Biochemist: This site mixes exposed backbone and hydrophobic side chains with charges of both signs, so a binder must replace the water it displaces with suitable partners. What are the molecules?

Structural biologist: The target is a DUF1491 family protein from Hirschia, possibly one domain of it: MSFAVETKLWVDALVRRASIGGAYSLVERVGDEKRGDVVIKTRRPNGDVSLIGRAFSPNEEIVFQFIRPENPIMTEAEADAYLTKRISYDADIWIVEIADKEGRHFLEERILPIIENDPFR

The starting minibinder, our first baseline, has 89 residues: QPLEQIKKLEEALKSSKKINELFEALIKIVAKENPEKAKEIKEKAVKPESPEQVAGFFQQLQSGKPGEILSKETKKAMAEAFLAVQANQ

All structures and binding effects here are computed, not measured.

Biochemist: What does Q53E do in the binder's helix 3?

Structural biologist: Predicted affinity holds steady. Neither Gln53 nor Glu53 keeps in contact with the target, so the charge has no evident partner.

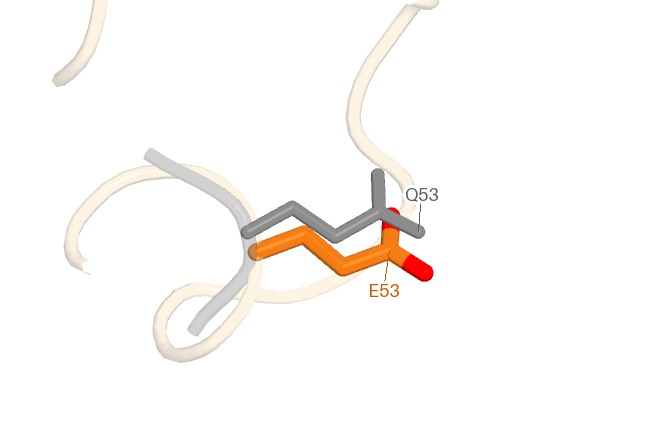
Q53E, with no target residue near enough to draw; close-ups show old side chains gray, new ones orange and target residues blue. These views use one predicted model apiece and draw its polar contacts as dashes; the text follows the consensus of the predictions, so the two can differ.

Biochemist: And F82Y, in helix 5?

Structural biologist: There is no predicted change. Tyr82 lies against the target's Ala23 and Tyr24, as Phe82 does, and adds a hydrogen bond to the Gly22 backbone, which may only repay the cost of shedding water.

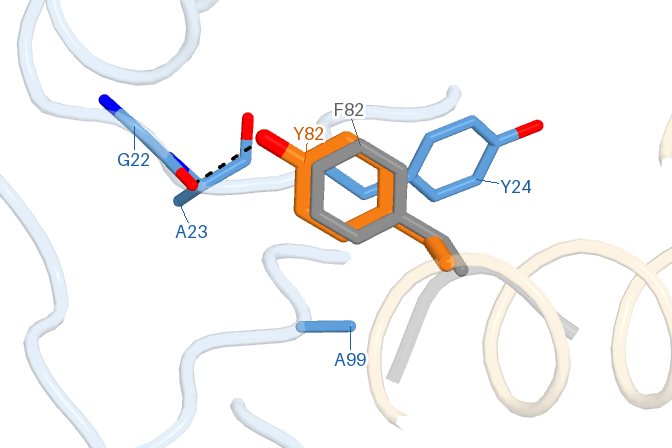
F82Y beside target Gly22, Ala23 and Tyr24.

Biochemist: What about F82W?

Structural biologist: Predicted affinity is again level. Trp82 makes the same contacts as tyrosine, so this spot seems to accept various aromatic rings.

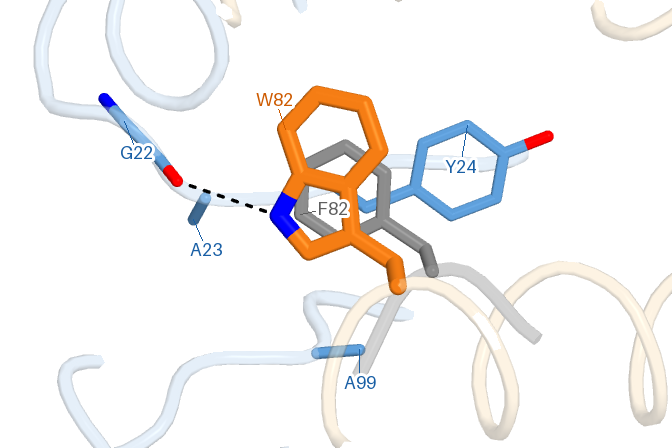
F82W beside target Gly22, Ala23 and Tyr24.

Biochemist: Next door, L83Y?

Structural biologist: That is a predicted loss. Leu83 nestles among the target's Arg43, Pro45, Ala99 and Asp100. The mutant has no reliable placement, so poor fit of the ring is only an inference.

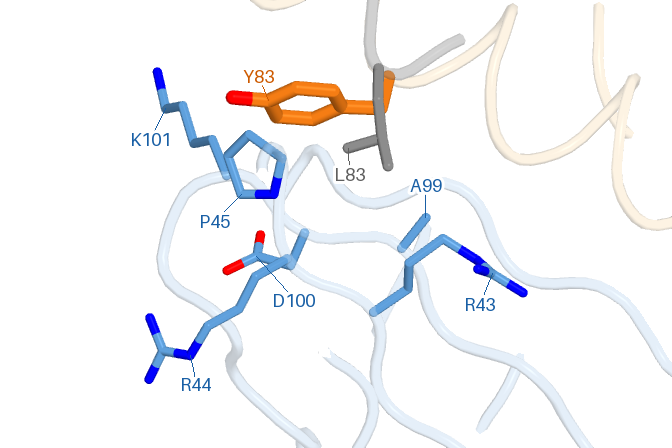
L83Y near target Arg43, Pro45, Ala99 and Asp100.

Biochemist: Suppose L83K comes with L26I, in helix 1.

Structural biologist: Predicted affinity falls, and the binding mode is uncertain. The binder's Leu26 has no stable contact to lose, while Lys83 would bring positive charge near target Arg43. I suspect the lysine, but neither substitution is isolated.

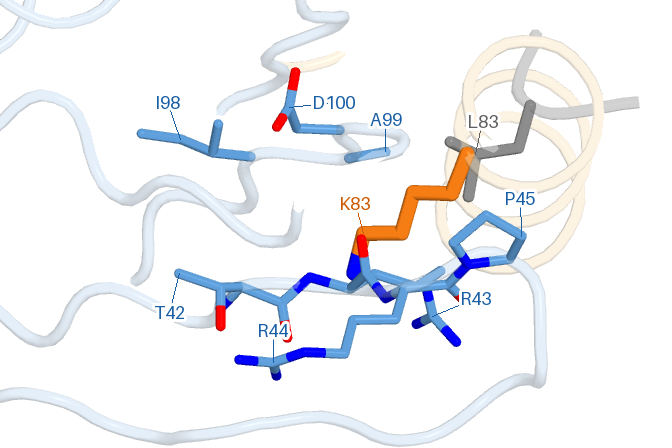
L83K, overlaid on the earlier design's pose, near target Arg43, Pro45 and Ala99.

Biochemist: How about E68D in helix 4 with E80R in helix 5?

Structural biologist: Predicted affinity stays put. Asp68 gives up glancing contacts with target Glu28 and Arg29. Arg80 forms a salt bridge with target Glu76 but approaches Arg43, which Glu80 only skims, so attraction and repulsion may cancel.

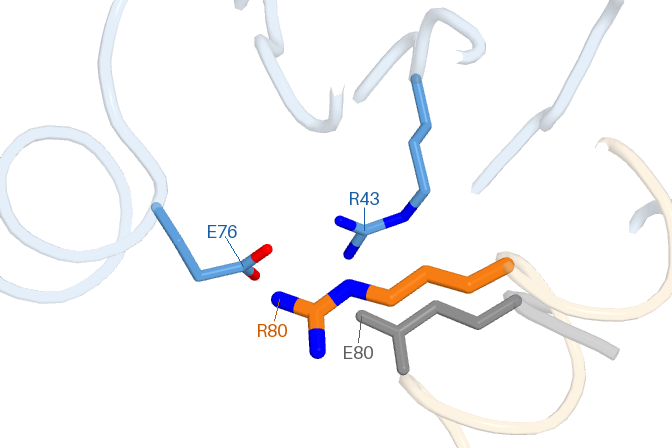
E80R with target Arg43 and Glu76.

Biochemist: Back in helix 3, Q59D?

Structural biologist: It brings neither a predicted gain nor a loss. Gln59 only grazes target Val15 and Ser25, and the shorter aspartate lets go, apparently at little cost.

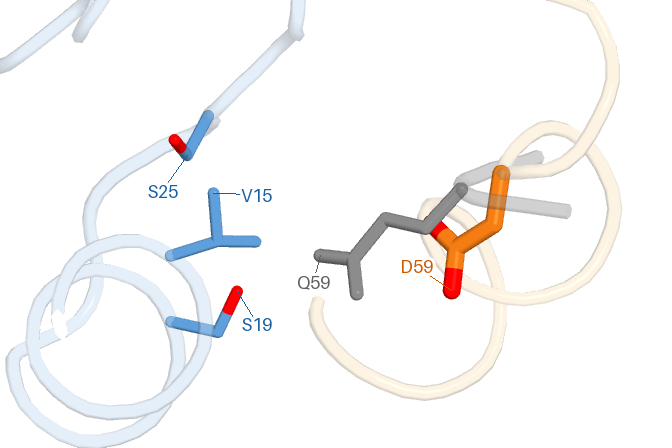
Q59D near target Val15, Ser19 and Ser25.

Biochemist: What happens with A79H, in helix 5?

Structural biologist: Predicted affinity drops. Ala79 rests against target Tyr24, perhaps leaving little room for more than a methyl group, though the mutant cannot be placed with confidence.

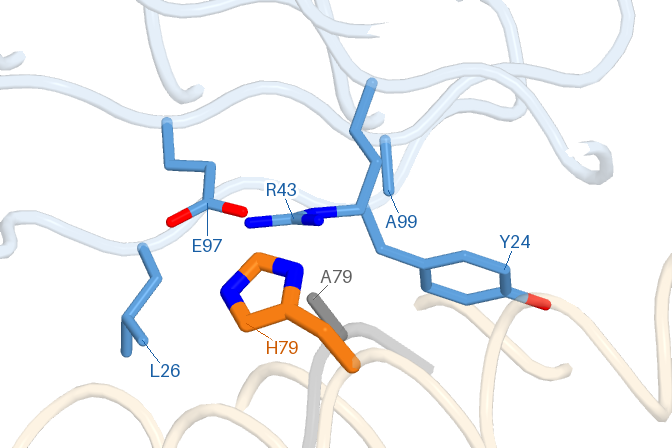
A79H near target Tyr24, Arg43 and Glu97.

Biochemist: Take A55S and G56L in helix 3, together with A87E in helix 5.

Structural biologist: They give a predicted gain and become the baseline. Where Ala55 leans on target Tyr24, Ser55 hydrogen-bonds to Ser19 and the Ala23 backbone. From positions previously out of contact, Leu56 covers target Arg16 and Ser19, and Glu87 meets Pro45.

Elsewhere, binder Gln59 settles against target Ser25, while Gln62 loses its packing on target Leu26 and Gln86 its bond to Gly22. New polar pairing and buried surface plausibly outweigh those losses, but no single substitution can take the credit.

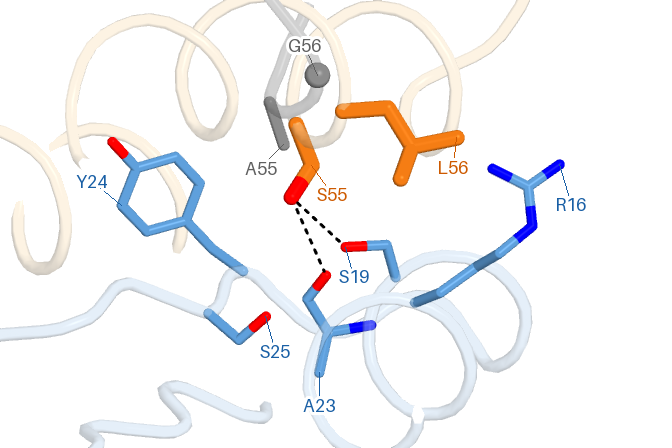
A55S and G56L with target Arg16, Ser19, Ala23 and Tyr24.

Biochemist: On that baseline, Q62F in helix 3?

Structural biologist: Predicted affinity rises, and Phe62 is kept. Like glutamine, it merely brushes target Leu26. Binder Ser55 gains a hydrogen bond to the target's Ser25 backbone while Gln59 loses its hold on that residue. These contacts do not clearly explain the result.

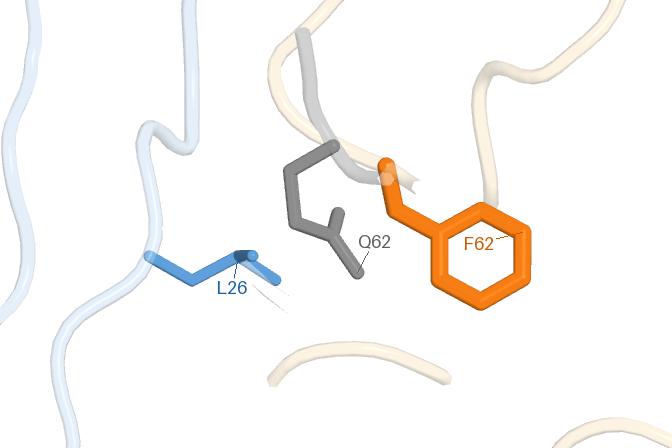
Q62F beside target Leu26.

Biochemist: What if E52H, in helix 3, accompanies F82Y?

Structural biologist: The pair is a predicted loss. His52 touches target Ser19 and Ile20 just as Glu52 does, and Tyr82 again bonds to the Gly22 backbone. F82Y alone is neutral on the starting design, which casts suspicion on histidine without settling the matter.

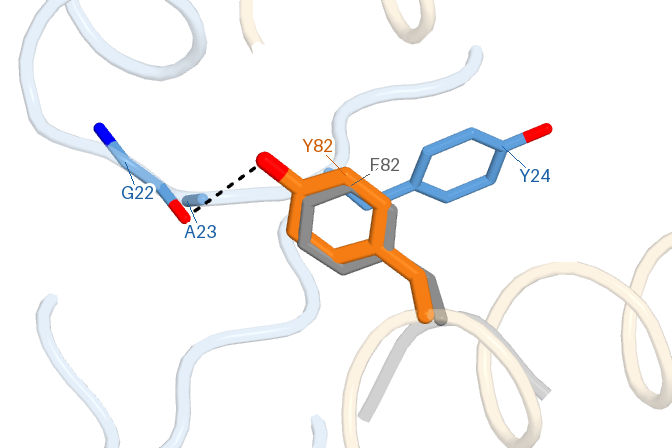
The F82Y substitution of this pair, with target Gly22, Ala23 and Tyr24.

Biochemist: And E52Y with F82Y?

Structural biologist: Predicted affinity falls sharply, with no dependable pose. Only position 52 differs from the previous mutant, so tyrosine seems less welcome there than histidine. Ring bulk or the missing negative charge could matter in both.

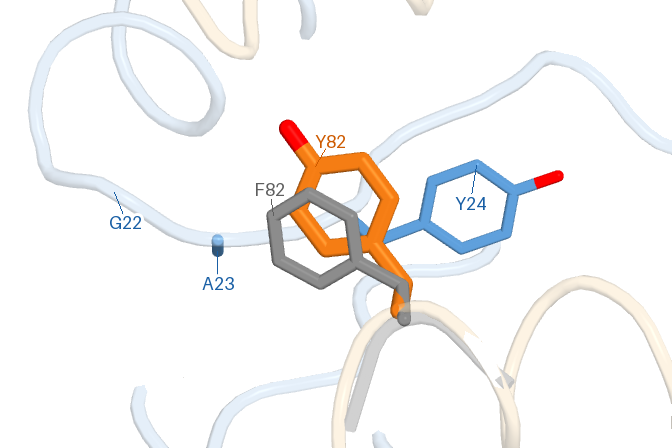
F82Y, here paired with E52Y, near target Gly22, Ala23 and Tyr24.

Biochemist: What of L26M with the loop substitution A45G?

Structural biologist: A predicted gain makes this the baseline. Binder Leu26 scarcely reaches target Tyr24, whereas the longer, flexible Met26 packs against it, and binder Phe62 now meets target Leu26. Position 45 stays out of contact. Methionine is the likelier cause, though glycine could act through the fold.

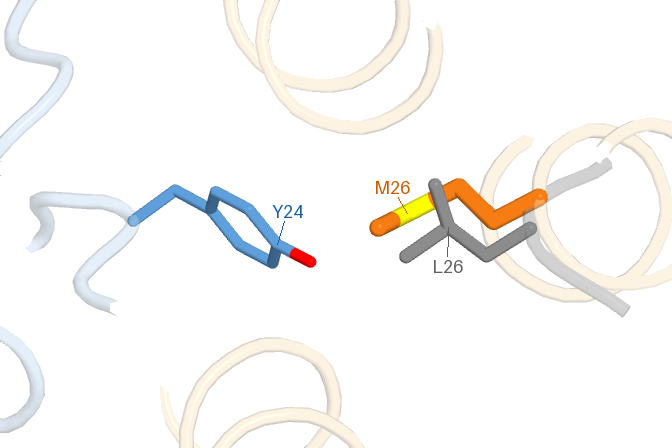
L26M beside target Tyr24.

Biochemist: Returning to helix 5, A79R?

Structural biologist: The predicted loss is large. Arg79 keeps alanine's contact with target Tyr24, reaches Ala99 and forms a salt bridge with Glu97, but also presses against the like-charged Arg43. Binder Ser55 loses its contacts with Ala23 and Tyr24, and Phe62 leaves target Leu26. As with histidine, crowding is a plausible cause.

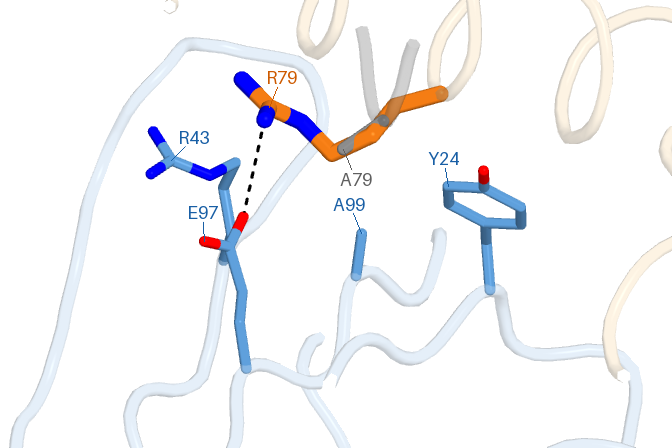
A79R among target Tyr24, Arg43, Glu97 and Ala99.

Biochemist: How does S55Y fare?

Structural biologist: Predicted affinity drops steeply. Ser55 tucks against target Ser19 and Tyr24, hydrogen-bonding to Ser19 and the backbone of Ala23 and Ser25. Tyrosine probably cannot fit that space, although the mutant's pose is unresolved.

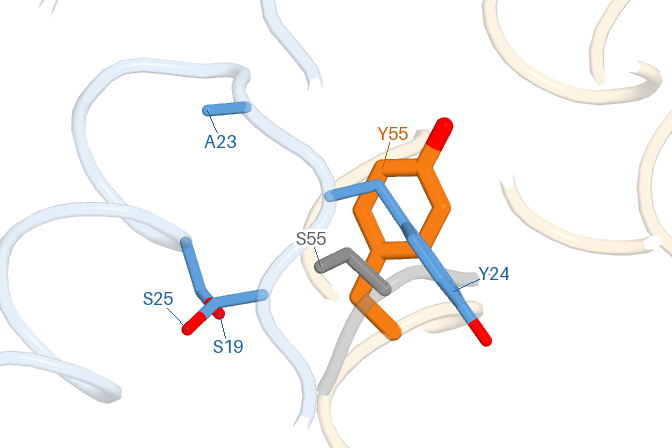
S55Y near target Ser19, Ala23, Tyr24 and Ser25.

Biochemist: And K72R, in helix 5?

Structural biologist: Predicted affinity goes up, so Arg72 joins the baseline. Both residues form a salt bridge with target Asp80, but arginine sheds lysine's contact with Glu28 and its closeness to the positive Lys41. Binder Gln59 also gains hydrogen bonds to target Ser19 and the backbone of Val15 and Ser25. Reduced repulsion and better seating may both help.

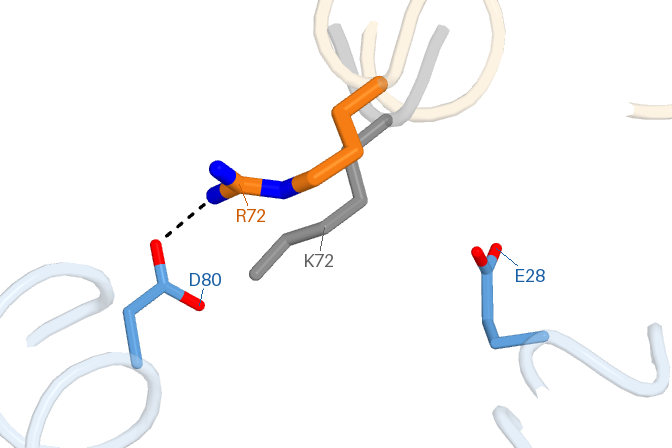
K72R with target Glu28 and Asp80.

Biochemist: What does L56K do?

Structural biologist: It produces a large predicted loss. Leu56 lies snugly on target Ser19, which Lys56 hardly reaches. Binder Ser55 loses its packing on Ser19, Phe58 its contact with Tyr24, and Gln59 its bond to Val15, although Lys75 gains one to the target's Glu28 backbone. A positive charge near target Arg16 may unsettle helix 3.

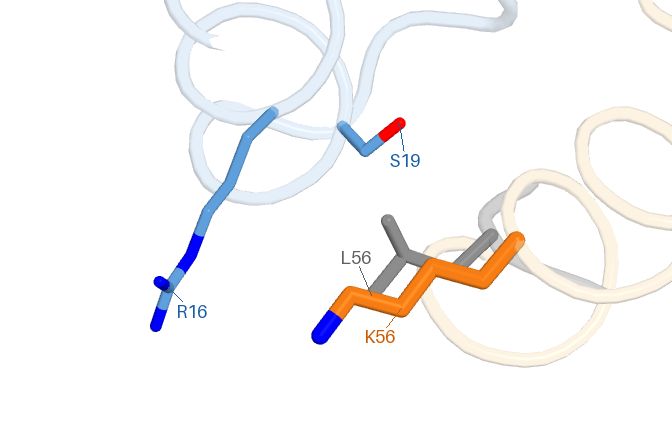
L56K near target Arg16 and Ser19.

Biochemist: And M26V?

Structural biologist: Predicted affinity falls. The shorter valine all but loses methionine's contact with target Tyr24, suggesting that reach matters. Binder Ser55 loses its Ser19 packing and Ala23 bond, Gln59 trades its bond to target Val15 for one to Val27, and a new salt bridge from Arg72 to target Glu28 apparently cannot compensate.

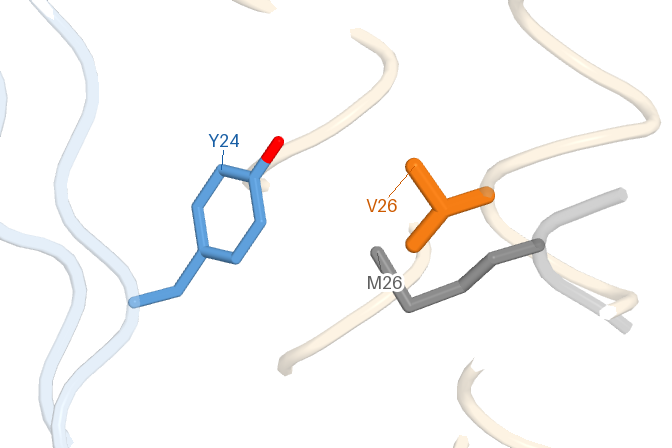
M26V beside target Tyr24.

Biochemist: Which design comes out best overall?

Structural biologist: The one carrying L26M, A45G, A55S, G56L, Q62F, K72R and A87E: QPLEQIKKLEEALKSSKKINELFEAMIKIVAKENPEKAKEIKEKGVKPESPEQVSLFFQQLFSGKPGEILSRETKKAMAEAFLAVQENQ

Its predicted affinity is far above the starting design's, and its interface is modelled with confidence.

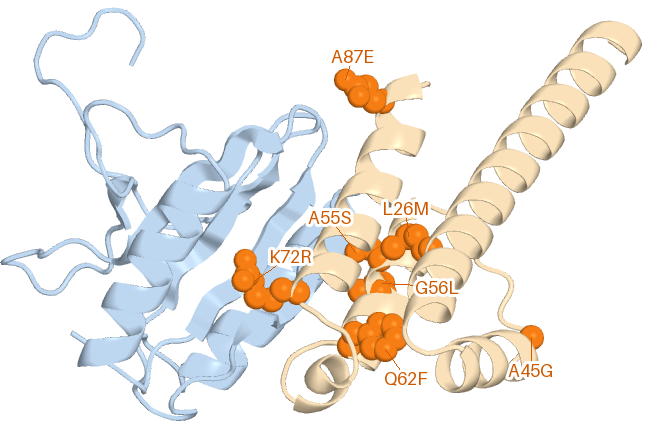
The final complex, with the target pale blue, the binder pale orange and side chains changed from the start as orange spheres.

Biochemist: So what does this target want from a binder?

Structural biologist: The predictions favor surrounding target Tyr24 with nonpolar side chains: a long Met26, a small Ala79, Phe58 and an aromatic residue at 82. They also favor satisfying the target's exposed backbone, through a compact Ser55, Gln59, and Ser63 and Gly64 at target Val27. Binder Leu56 covers target Ser19, Glu52 meets Ile20, Leu83 fills the patch around Pro45 and Ala99, and Arg72 pairs with Asp80. Phe62 is favored too, for unclear reasons.

They disfavor bulk at binder positions 55 and 79, lysine at 56, valine at 26, tyrosine at 83 and, less certainly, lysine at 83 or rings at 52. An added salt bridge or hydrogen bond alone promises little, especially if it brings a positive charge up against the target's Arg43.